The target was a DinB family protein from an unclassified Hymenobacter.

Target sequence: MNHEKTIVDLILSQFEGKVQQTTAVFTALGAEAAQVPVAPDRNTVGYLLGHLVAVHDKLLEGLSLGERLHPEWDGLFLAPQQAGAAYPPYQELLAAWQQVNAALVAGFATLSVADWLTKHAYVSDADFAHEPHRNKLNLLLSRTGHLFHHGGQLALVKR

Starting nanobody, numbered sequentially rather than by antibody convention: QVQLVESGGGSVQAGGSLRLSCAASGKTSTINAYGWFRQAPGKEREGVAALDFIENRTYYADSVKGRFTVSLDNAKNTVYLQMNSLKPEDTALYYCAAARESLRGSIRESRFDYWGQGTQVTVSA

The two are predicted to dock like this:
């Protein structure tokens, strides 16, 4: 039994399963919920959708899985939500969410177990030599936790 | 690849306010978090405040909560530390830092890849 492959597959399954669940939540909420905050004075559903798109798009770069698909959105969504900002339409963000995650999942299939234990793009070779836990699998696990975090916030939104 | 330049330090009487600025330049698209650290004479450098773009969270040391606020001007790639109700114990050399990774819940020095030169804050009684 290859325990390393089992561990990798388990982590991938958690990420992919949560992406599917989160997609269903955003789809069910719909564009009419875009301006609804998840709690008083907190981020809106639409902002969180865009934020999750930008974070997962940046994960393509972090895992070295290809070109960024929406780098132009970083200024909007890898920054605090801005009152009155002109965000892209909800349906455009939802389509991008599906596009980015499809690219990630396709990219996962190209990585061997050994590849997952190599450094991610945001750590230098010198730092990795001293901090080998800063690998691609750890990066994916971090983003999976991030996705679960926002999934919990979204679950509180009344429809 | 990323340069950080602090400004806004100086001398102030206790109870006063200062705003520190940190202008970031270079490959700033690779940055996922900014932080402020400080080092008082004879003490170890400690985390003061940070902004994590991936986790969408801010962090503050207990000693500064309610008095200090970290913020970002996205258009200028400039991070601020607003320091209110300053106390003599806030006297320190203040450093801006940037991380290519998410902070994962804490302001740990080892998470930060780029550092500024520091700006002195002196609070007199």
């Amino acid at each position: 039994m290859n325990h390393e492959k089992t561990i990798v597959d388990l982590i991938l399954s958690q990420f992919e399963g949560k992406v599917q669940q989160t997609t269903a939540v955003f789809t069910a909420l719909g564009a009419e919920a875009a301006q609804v905050p998840v709690a008083p004075d907190r981020n809106t559903v639409g902002y969180l959708l865009g934020h999750l798109v930008a974070v997962h798009d940046k994960l393509l770069e972090g895992l070295s899985l290809g070109e960024r698909l929406h780098p132009e959105w970083d200024g909007l969504f890898l920054a605090p939500q801005q009152a009155g900002a002109a965000y892209p339409p909800y349906q455009e963000l939802l389509a991008a969410w599906q596009q980015v995650n499809a690219a990630l999942v396709a990219g996962f299939a190209t990585l061997s177990v050994a590849d997952w234990l190599t450094k991610h793009a945001y750590v230098s070779d010198a730092d990795f030599a001293h901090e080998p836990h800063r690998n691609k699998l750890n990066l994916l696990l971090s983003r999976t936790g991030h996705l679960f975090h926002h999934g919990g916030q979204l679950a509180l939104v009344k429809r | 690849q990323v340069q950080l330049v602090e400004s806004g330090g100086g001398s102030v009487q206790a109870g006063g306010s200062l705003r520190l600025s940190c202008a970031a330049s270079g490959k700033t698209s690779t940055i996922n978090a900014y932080g402020w650290f400080r080092q008082a004479p004879g003490k170890e450098r400690e985390g003061v405040a940070a902004l994590d773009f991936i986790e969408n969270r801010t962090y503050y040391a207990d000693s500064v909560k309610g008095r200090f606020t970290v913020s970002l001007d996205n258009a200028k790639n400039t991070v601020y530390l607003q320091m209110n109700s300053l106390k003599p114990e806030d006297t320190a050399l203040y450093y801006c830092a940037a991380a290519r990774e998410s902070l994962r819940g804490s302001i740990r020095e080892s998470r930060f890849d780029y550092w500024g030169q520091g700006t002195q804050v002196t609070v007199s009684a």

All structures and binding outcomes here were computed, not measured.

## Mutant 1: Asn32Glu

Asn32, in the binder's CDR1, only grazed target Lys58, Tyr122 and Arg143. Asn32Glu came out probably indistinguishable in predicted binding from the starting nanobody, which remained the working design. The glutamate packed against Lys58 and formed salt bridges with it and Arg143, but binder Ser29 lost its backbone hydrogen bond to Lys58. That loss and the cost of desolvating a charge may have cancelled the gain.

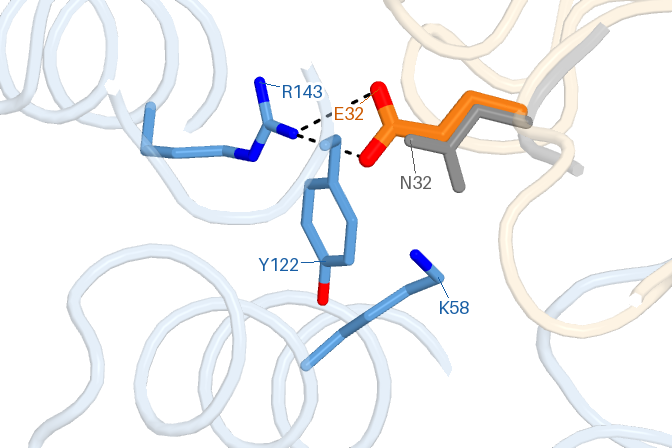
Asn32Glu, with the old side chain gray, the new one orange, and target Lys58, Tyr122 and Arg143 blue. Throughout, dashed lines are the polar contacts of just the one model drawn; a bond that most other predictions lack is treated as absent in the text.

## Mutant 2: Ile54Leu

Ile54, in CDR2, hydrogen-bonded through its backbone to target His51 and His146 and rested against Val55 and Arg143. With leucine introduced, predicted affinity fell sharply. No reliable binding pose emerged. Isoleucine's β-branched shape may have helped seat this loop, which an equally sized leucine need not do.

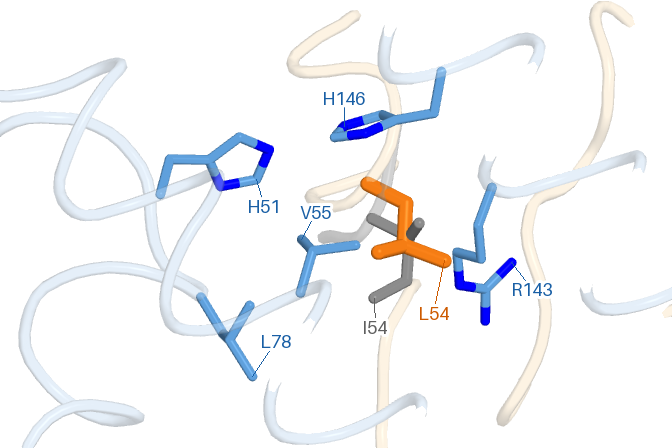
Ile54Leu beside target His51, Val55, Arg143 and His146.

## Mutant 3: Glu55Leu

Glu55, in CDR2, made only marginal contact with target His146. The Glu55Leu mutant's modelled affinity sank far below the working design's, and its placement on the target was uncertain. So faint an original contact did not explain so large a loss.

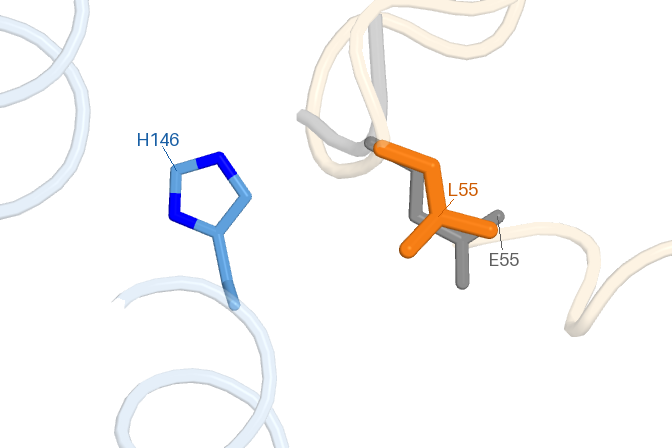
Glu55Leu beside target His146.

## Mutant 4: Phe53Ile

Phe53, in CDR2, lay against Leu78 in a target loop. Phe53Ile was predicted to leave binding about unchanged and was not kept. Isoleucine preserved the Leu78 packing, apparently well enough to replace the ring. Elsewhere, binder Thr30 met target Tyr122, and binder Asn74 gained hydrogen bonds to the backbones of target Asp74 and Leu78, without net benefit.

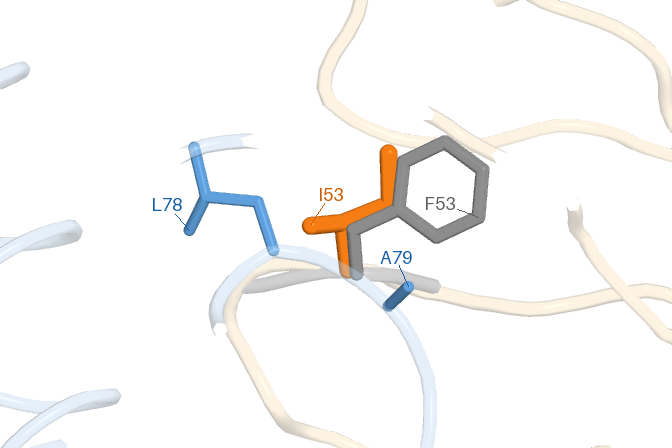
Phe53Ile near target Leu78 and Ala79.

## Mutant 5: Phe53Trp

This substitution enlarged the binder ring resting on target Leu78. Phe53Trp was flagged as a probably looser binder than the working design. The complex could not be modelled with confidence, so it remained only an inference that the indole was too bulky.

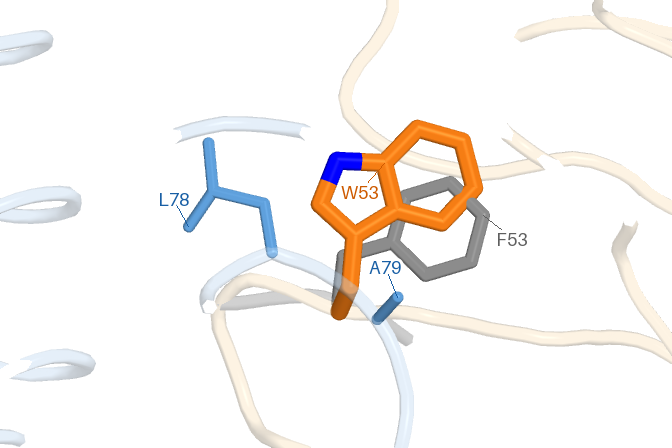
Phe53Trp near target Leu78 and Ala79.

## Mutant 6: Asn56Phe

Asn56, in CDR2, brushed target Asn43, Tyr47 and His51. With phenylalanine in its place, computed affinity dropped steeply. There was no trustworthy pose to inspect, but a large, rigid ring may not have fitted the available space.

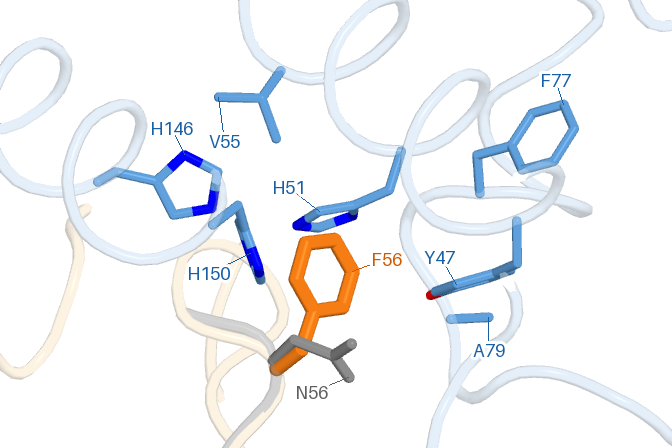
Asn56Phe laid onto the earlier design's pose, near target Tyr47, His51 and His150.

## Mutant 7: Asn56Leu

Here leucine replaced the same binder asparagine, with its light contacts to target Asn43, Tyr47 and His51. The mutant's predicted affinity rose above the working design's, and Asn56Leu was carried forward. Leu56 packed against Tyr47 and His51 on a target helix. It probably offered those rings a nonpolar surface that asparagine lacked, in a shape easier to accommodate than phenylalanine.

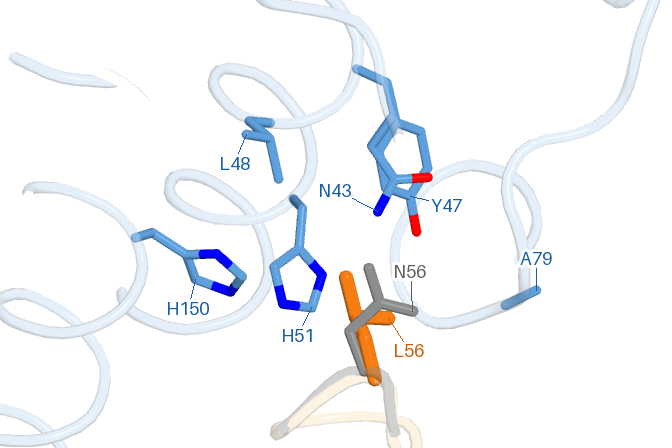
Asn56Leu among target Asn43, Tyr47, Leu48 and His51.

## Mutant 8: Glu101Met

Glu101, in CDR3, packed against and hydrogen-bonded to target His120 and formed a salt bridge with Arg134. Glu101Met was predicted to weaken binding greatly. Methionine touched target His120 and Leu139 but made neither polar interaction. Extra packing appeared elsewhere, while binder Asn32 and Asn74 lost hydrogen bonds. Nonpolar contact seemed a poor exchange for a well-paired carboxylate.

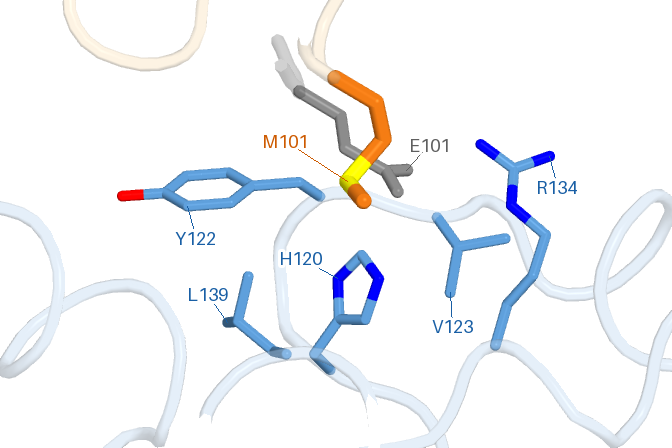
Glu101Met with target His120, Arg134 and Leu139.

## Mutant 9: Arg100Leu

In the working design, CDR3's Arg100 leaned on target Tyr122. Arg100Leu came out as probably tighter in the predictions and was kept alongside Asn56Leu. Leucine held the Tyr122 contact, and binder Thr30, Leu51 and Ile54 gained packing against target Tyr122, Pro80 and Lys58, respectively, although binder Asn32 and Asn74 lost hydrogen bonds. A compact aliphatic group may have served the tyrosine without bringing positive charge near target Arg134.

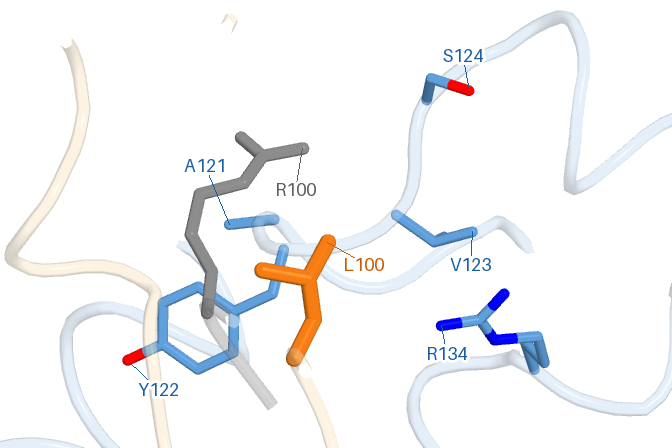
Arg100Leu beside target Tyr122, Val123 and Arg134.

## Mutant 10: Thr30Ser

Thr30, in CDR1, now sat against target Tyr122. With serine introduced, predicted affinity rose, and Thr30Ser joined the working design. Serine kept the same contact, so the contacts did not explain the gain. Removing a methyl group might have eased the fit.

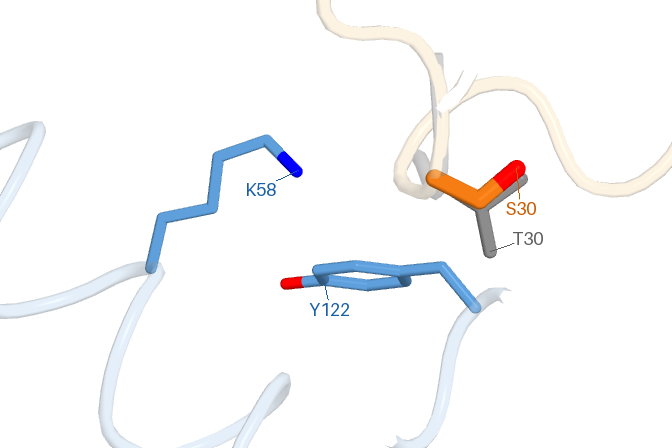
Thr30Ser near target Lys58 and Tyr122.

## Mutant 11: Phe53Leu

Binder Phe53 still packed against target Leu78. The Phe53Leu mutant's expected affinity fell below the working design's. Leucine only skimmed target His51 and Leu78, and the binder's framework Asn74 switched its hydrogen bond from the backbone of target Leu78 to that of Gly75. Since isoleucine had been tolerated in an earlier background, a shape that reached Leu78 probably mattered more than aromaticity.

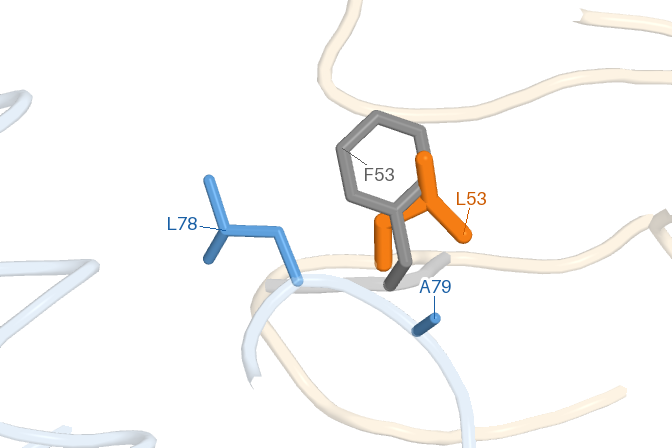
Phe53Leu near target Leu78 and Ala79.

## Mutant 12: Leu100Tyr

Binder Leu100 rested on target Tyr122. Leu100Tyr was predicted to weaken binding. Tyrosine kept that contact and also reached target Val123, so lost packing was not the explanation. Like arginine, it may have been longer and more polar than this spot favored.

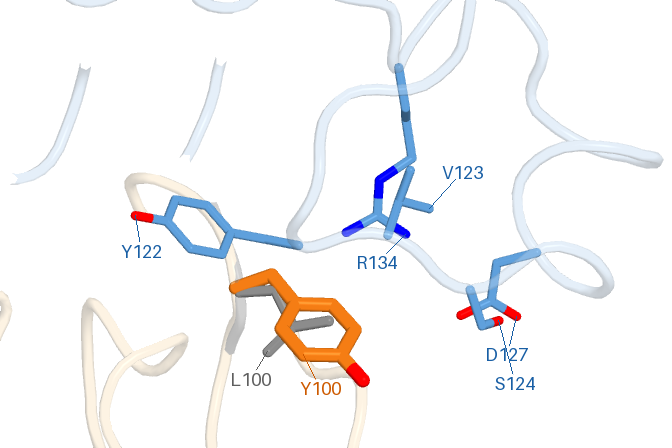
Leu100Tyr with target Tyr122, Val123 and Asp127.

## Mutant 13: Ile54Phe

Binder Ile54 now packed against target Val55 and Lys58, its backbone still bonded to His51 and His146. With phenylalanine there, modelled affinity fell a long way. The backbone bonds survived, but the ring lay against target Val55, Arg143 and His146 and no longer Lys58. Binder Asn74 lost its bond to target Leu78, and binder Glu101 its packing against target Arg134. Together with Ile54Leu, this suggested a need for isoleucine's particular shape.

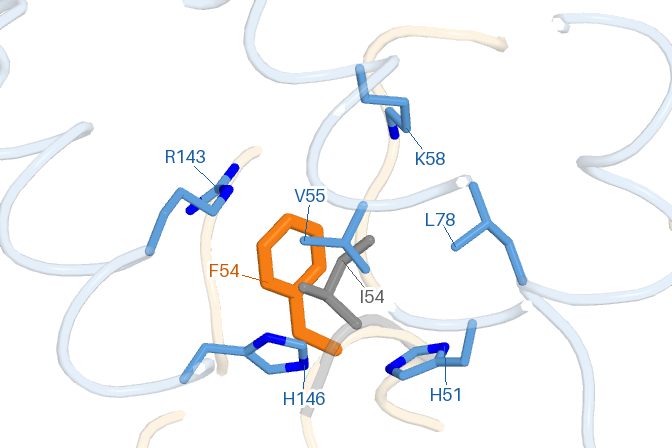
Ile54Phe among target His51, Val55, Lys58, Arg143 and His146.

## Mutant 14: Glu101Tyr

Binder Glu101 packed against target His120 and Arg134, with a hydrogen bond to the first and a salt bridge to the second. The Glu101Tyr mutant's predicted affinity sank far below the working design's. Tyrosine retained the hydrogen bond and packing and added target Leu139, but could not form the salt bridge. That pointed to the charge pair, although binder Ile54 also slipped off target Lys58.

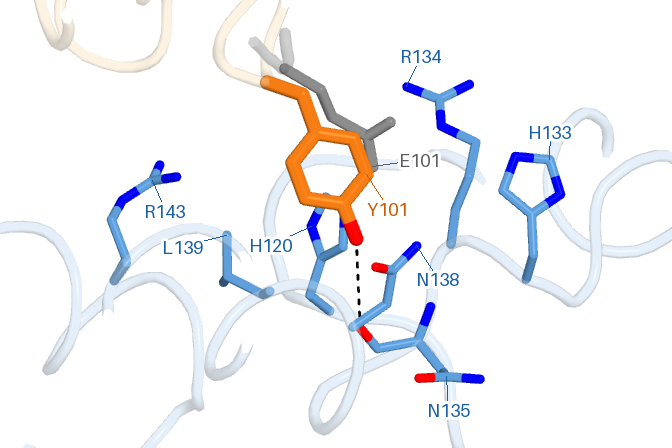
Glu101Tyr with target His120, Arg134 and Leu139.

## Mutant 15: Ser29Trp

Ser29, in CDR1, hydrogen-bonded through its backbone to target Lys58. In the calculations, Ser29Trp weakened binding. The bond persisted, and the indole added packing against target Glu61 and Tyr122. These contacts left the loss unexplained, though fitting so much bulk might have strained the loop.

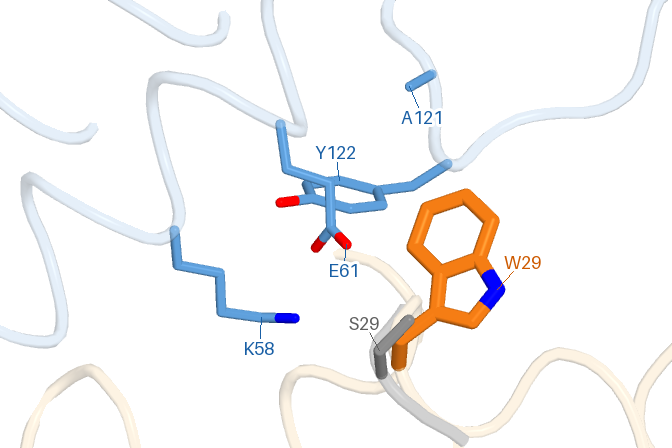
Ser29Trp near target Lys58, Glu61 and Tyr122.

## Mutant 16: Lys27Asp

Lys27, in CDR1, made only glancing contact with target Ala121. Lys27Asp was flagged in the predictions as probably far looser than the working design. Aspartate found no lasting partner on the target, and binder Ile54 lost its packing against target Lys58. These small changes hardly accounted for the drop, but the charge reversal may have disturbed CDR1.

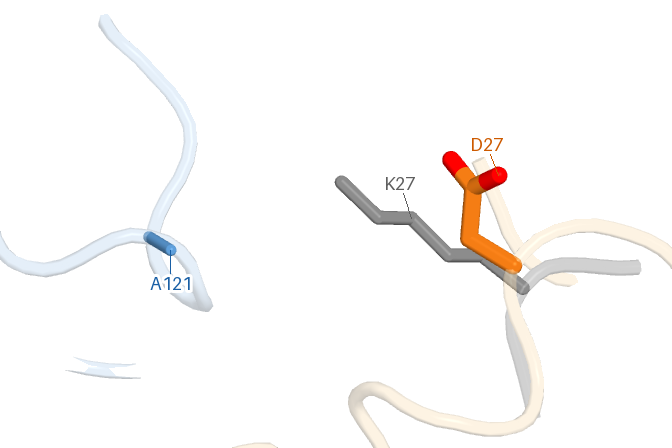
Lys27Asp beside target Ala121.

## Mutant 17: Glu101Asp

This substitution shortened the binder glutamate that engaged target His120 and Arg134, while keeping its charge. With aspartate introduced, predicted affinity plunged. It formed a salt bridge with target Arg143 and left both original partners, while binder Ser30, Ile54 and Asn74 lost their contacts with target Tyr122, Lys58 and Leu78, respectively. Taken with methionine and tyrosine, this implied that the position needed both negative charge and glutamate's reach.

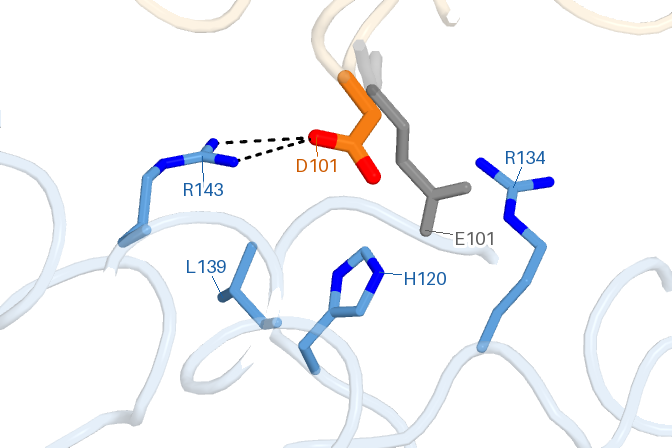
Glu101Asp with target His120, Arg134 and Arg143.

## What the predictions favored

The best design was Thr30Ser+Asn56Leu+Arg100Leu. Its interface was modelled with confidence, and it was predicted to bind far better than the starting nanobody.

Final sequence: QVQLVESGGGSVQAGGSLRLSCAASGKTSSINAYGWFRQAPGKEREGVAALDFIELRTYYADSVKGRFTVSLDNAKNTVYLQMNSLKPEDTALYYCAAALESLRGSIRESRFDYWGQGTQVTVSA

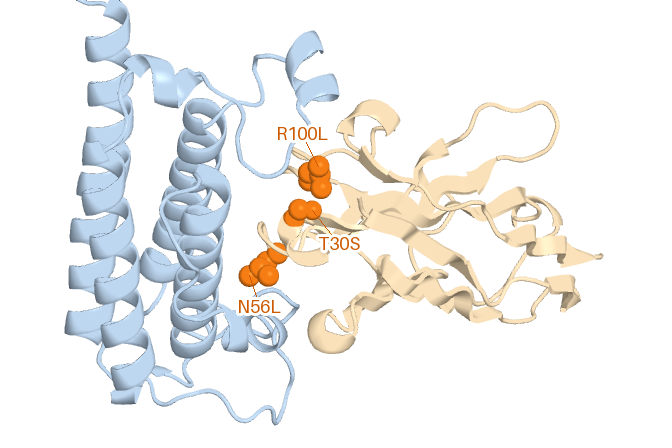
The final complex, with the target pale blue, the binder pale orange and the side chains that differ from the start as orange spheres.

The predictions favored keeping two binder anchors. Ile54 packed against target Val55 and Lys58 while its backbone bonded to His51 and His146, and binder Glu101 supplied a carboxylate long enough to engage target His120 and Arg134.

Around them, moderately sized nonpolar side chains did best: leucine at binder position 56 against target Tyr47 and His51, leucine at 100 against target Tyr122, and phenylalanine at 53 against target Leu78, where isoleucine was also tolerated in the starting background. In CDR1, small serines were preferred at 29 and 30.

The predictions argued against aromatic replacements at binder positions 29, 54, 56, 100 and 101, and against tryptophan or leucine at 53. Even the conservative Ile54Leu and Glu101Asp were costly, as were Lys27Asp and Glu55Leu at residues that scarcely met the target. Added contacts alone were a poor guide to predicted affinity, which seemed to depend more on side-chain shape and well-placed charge.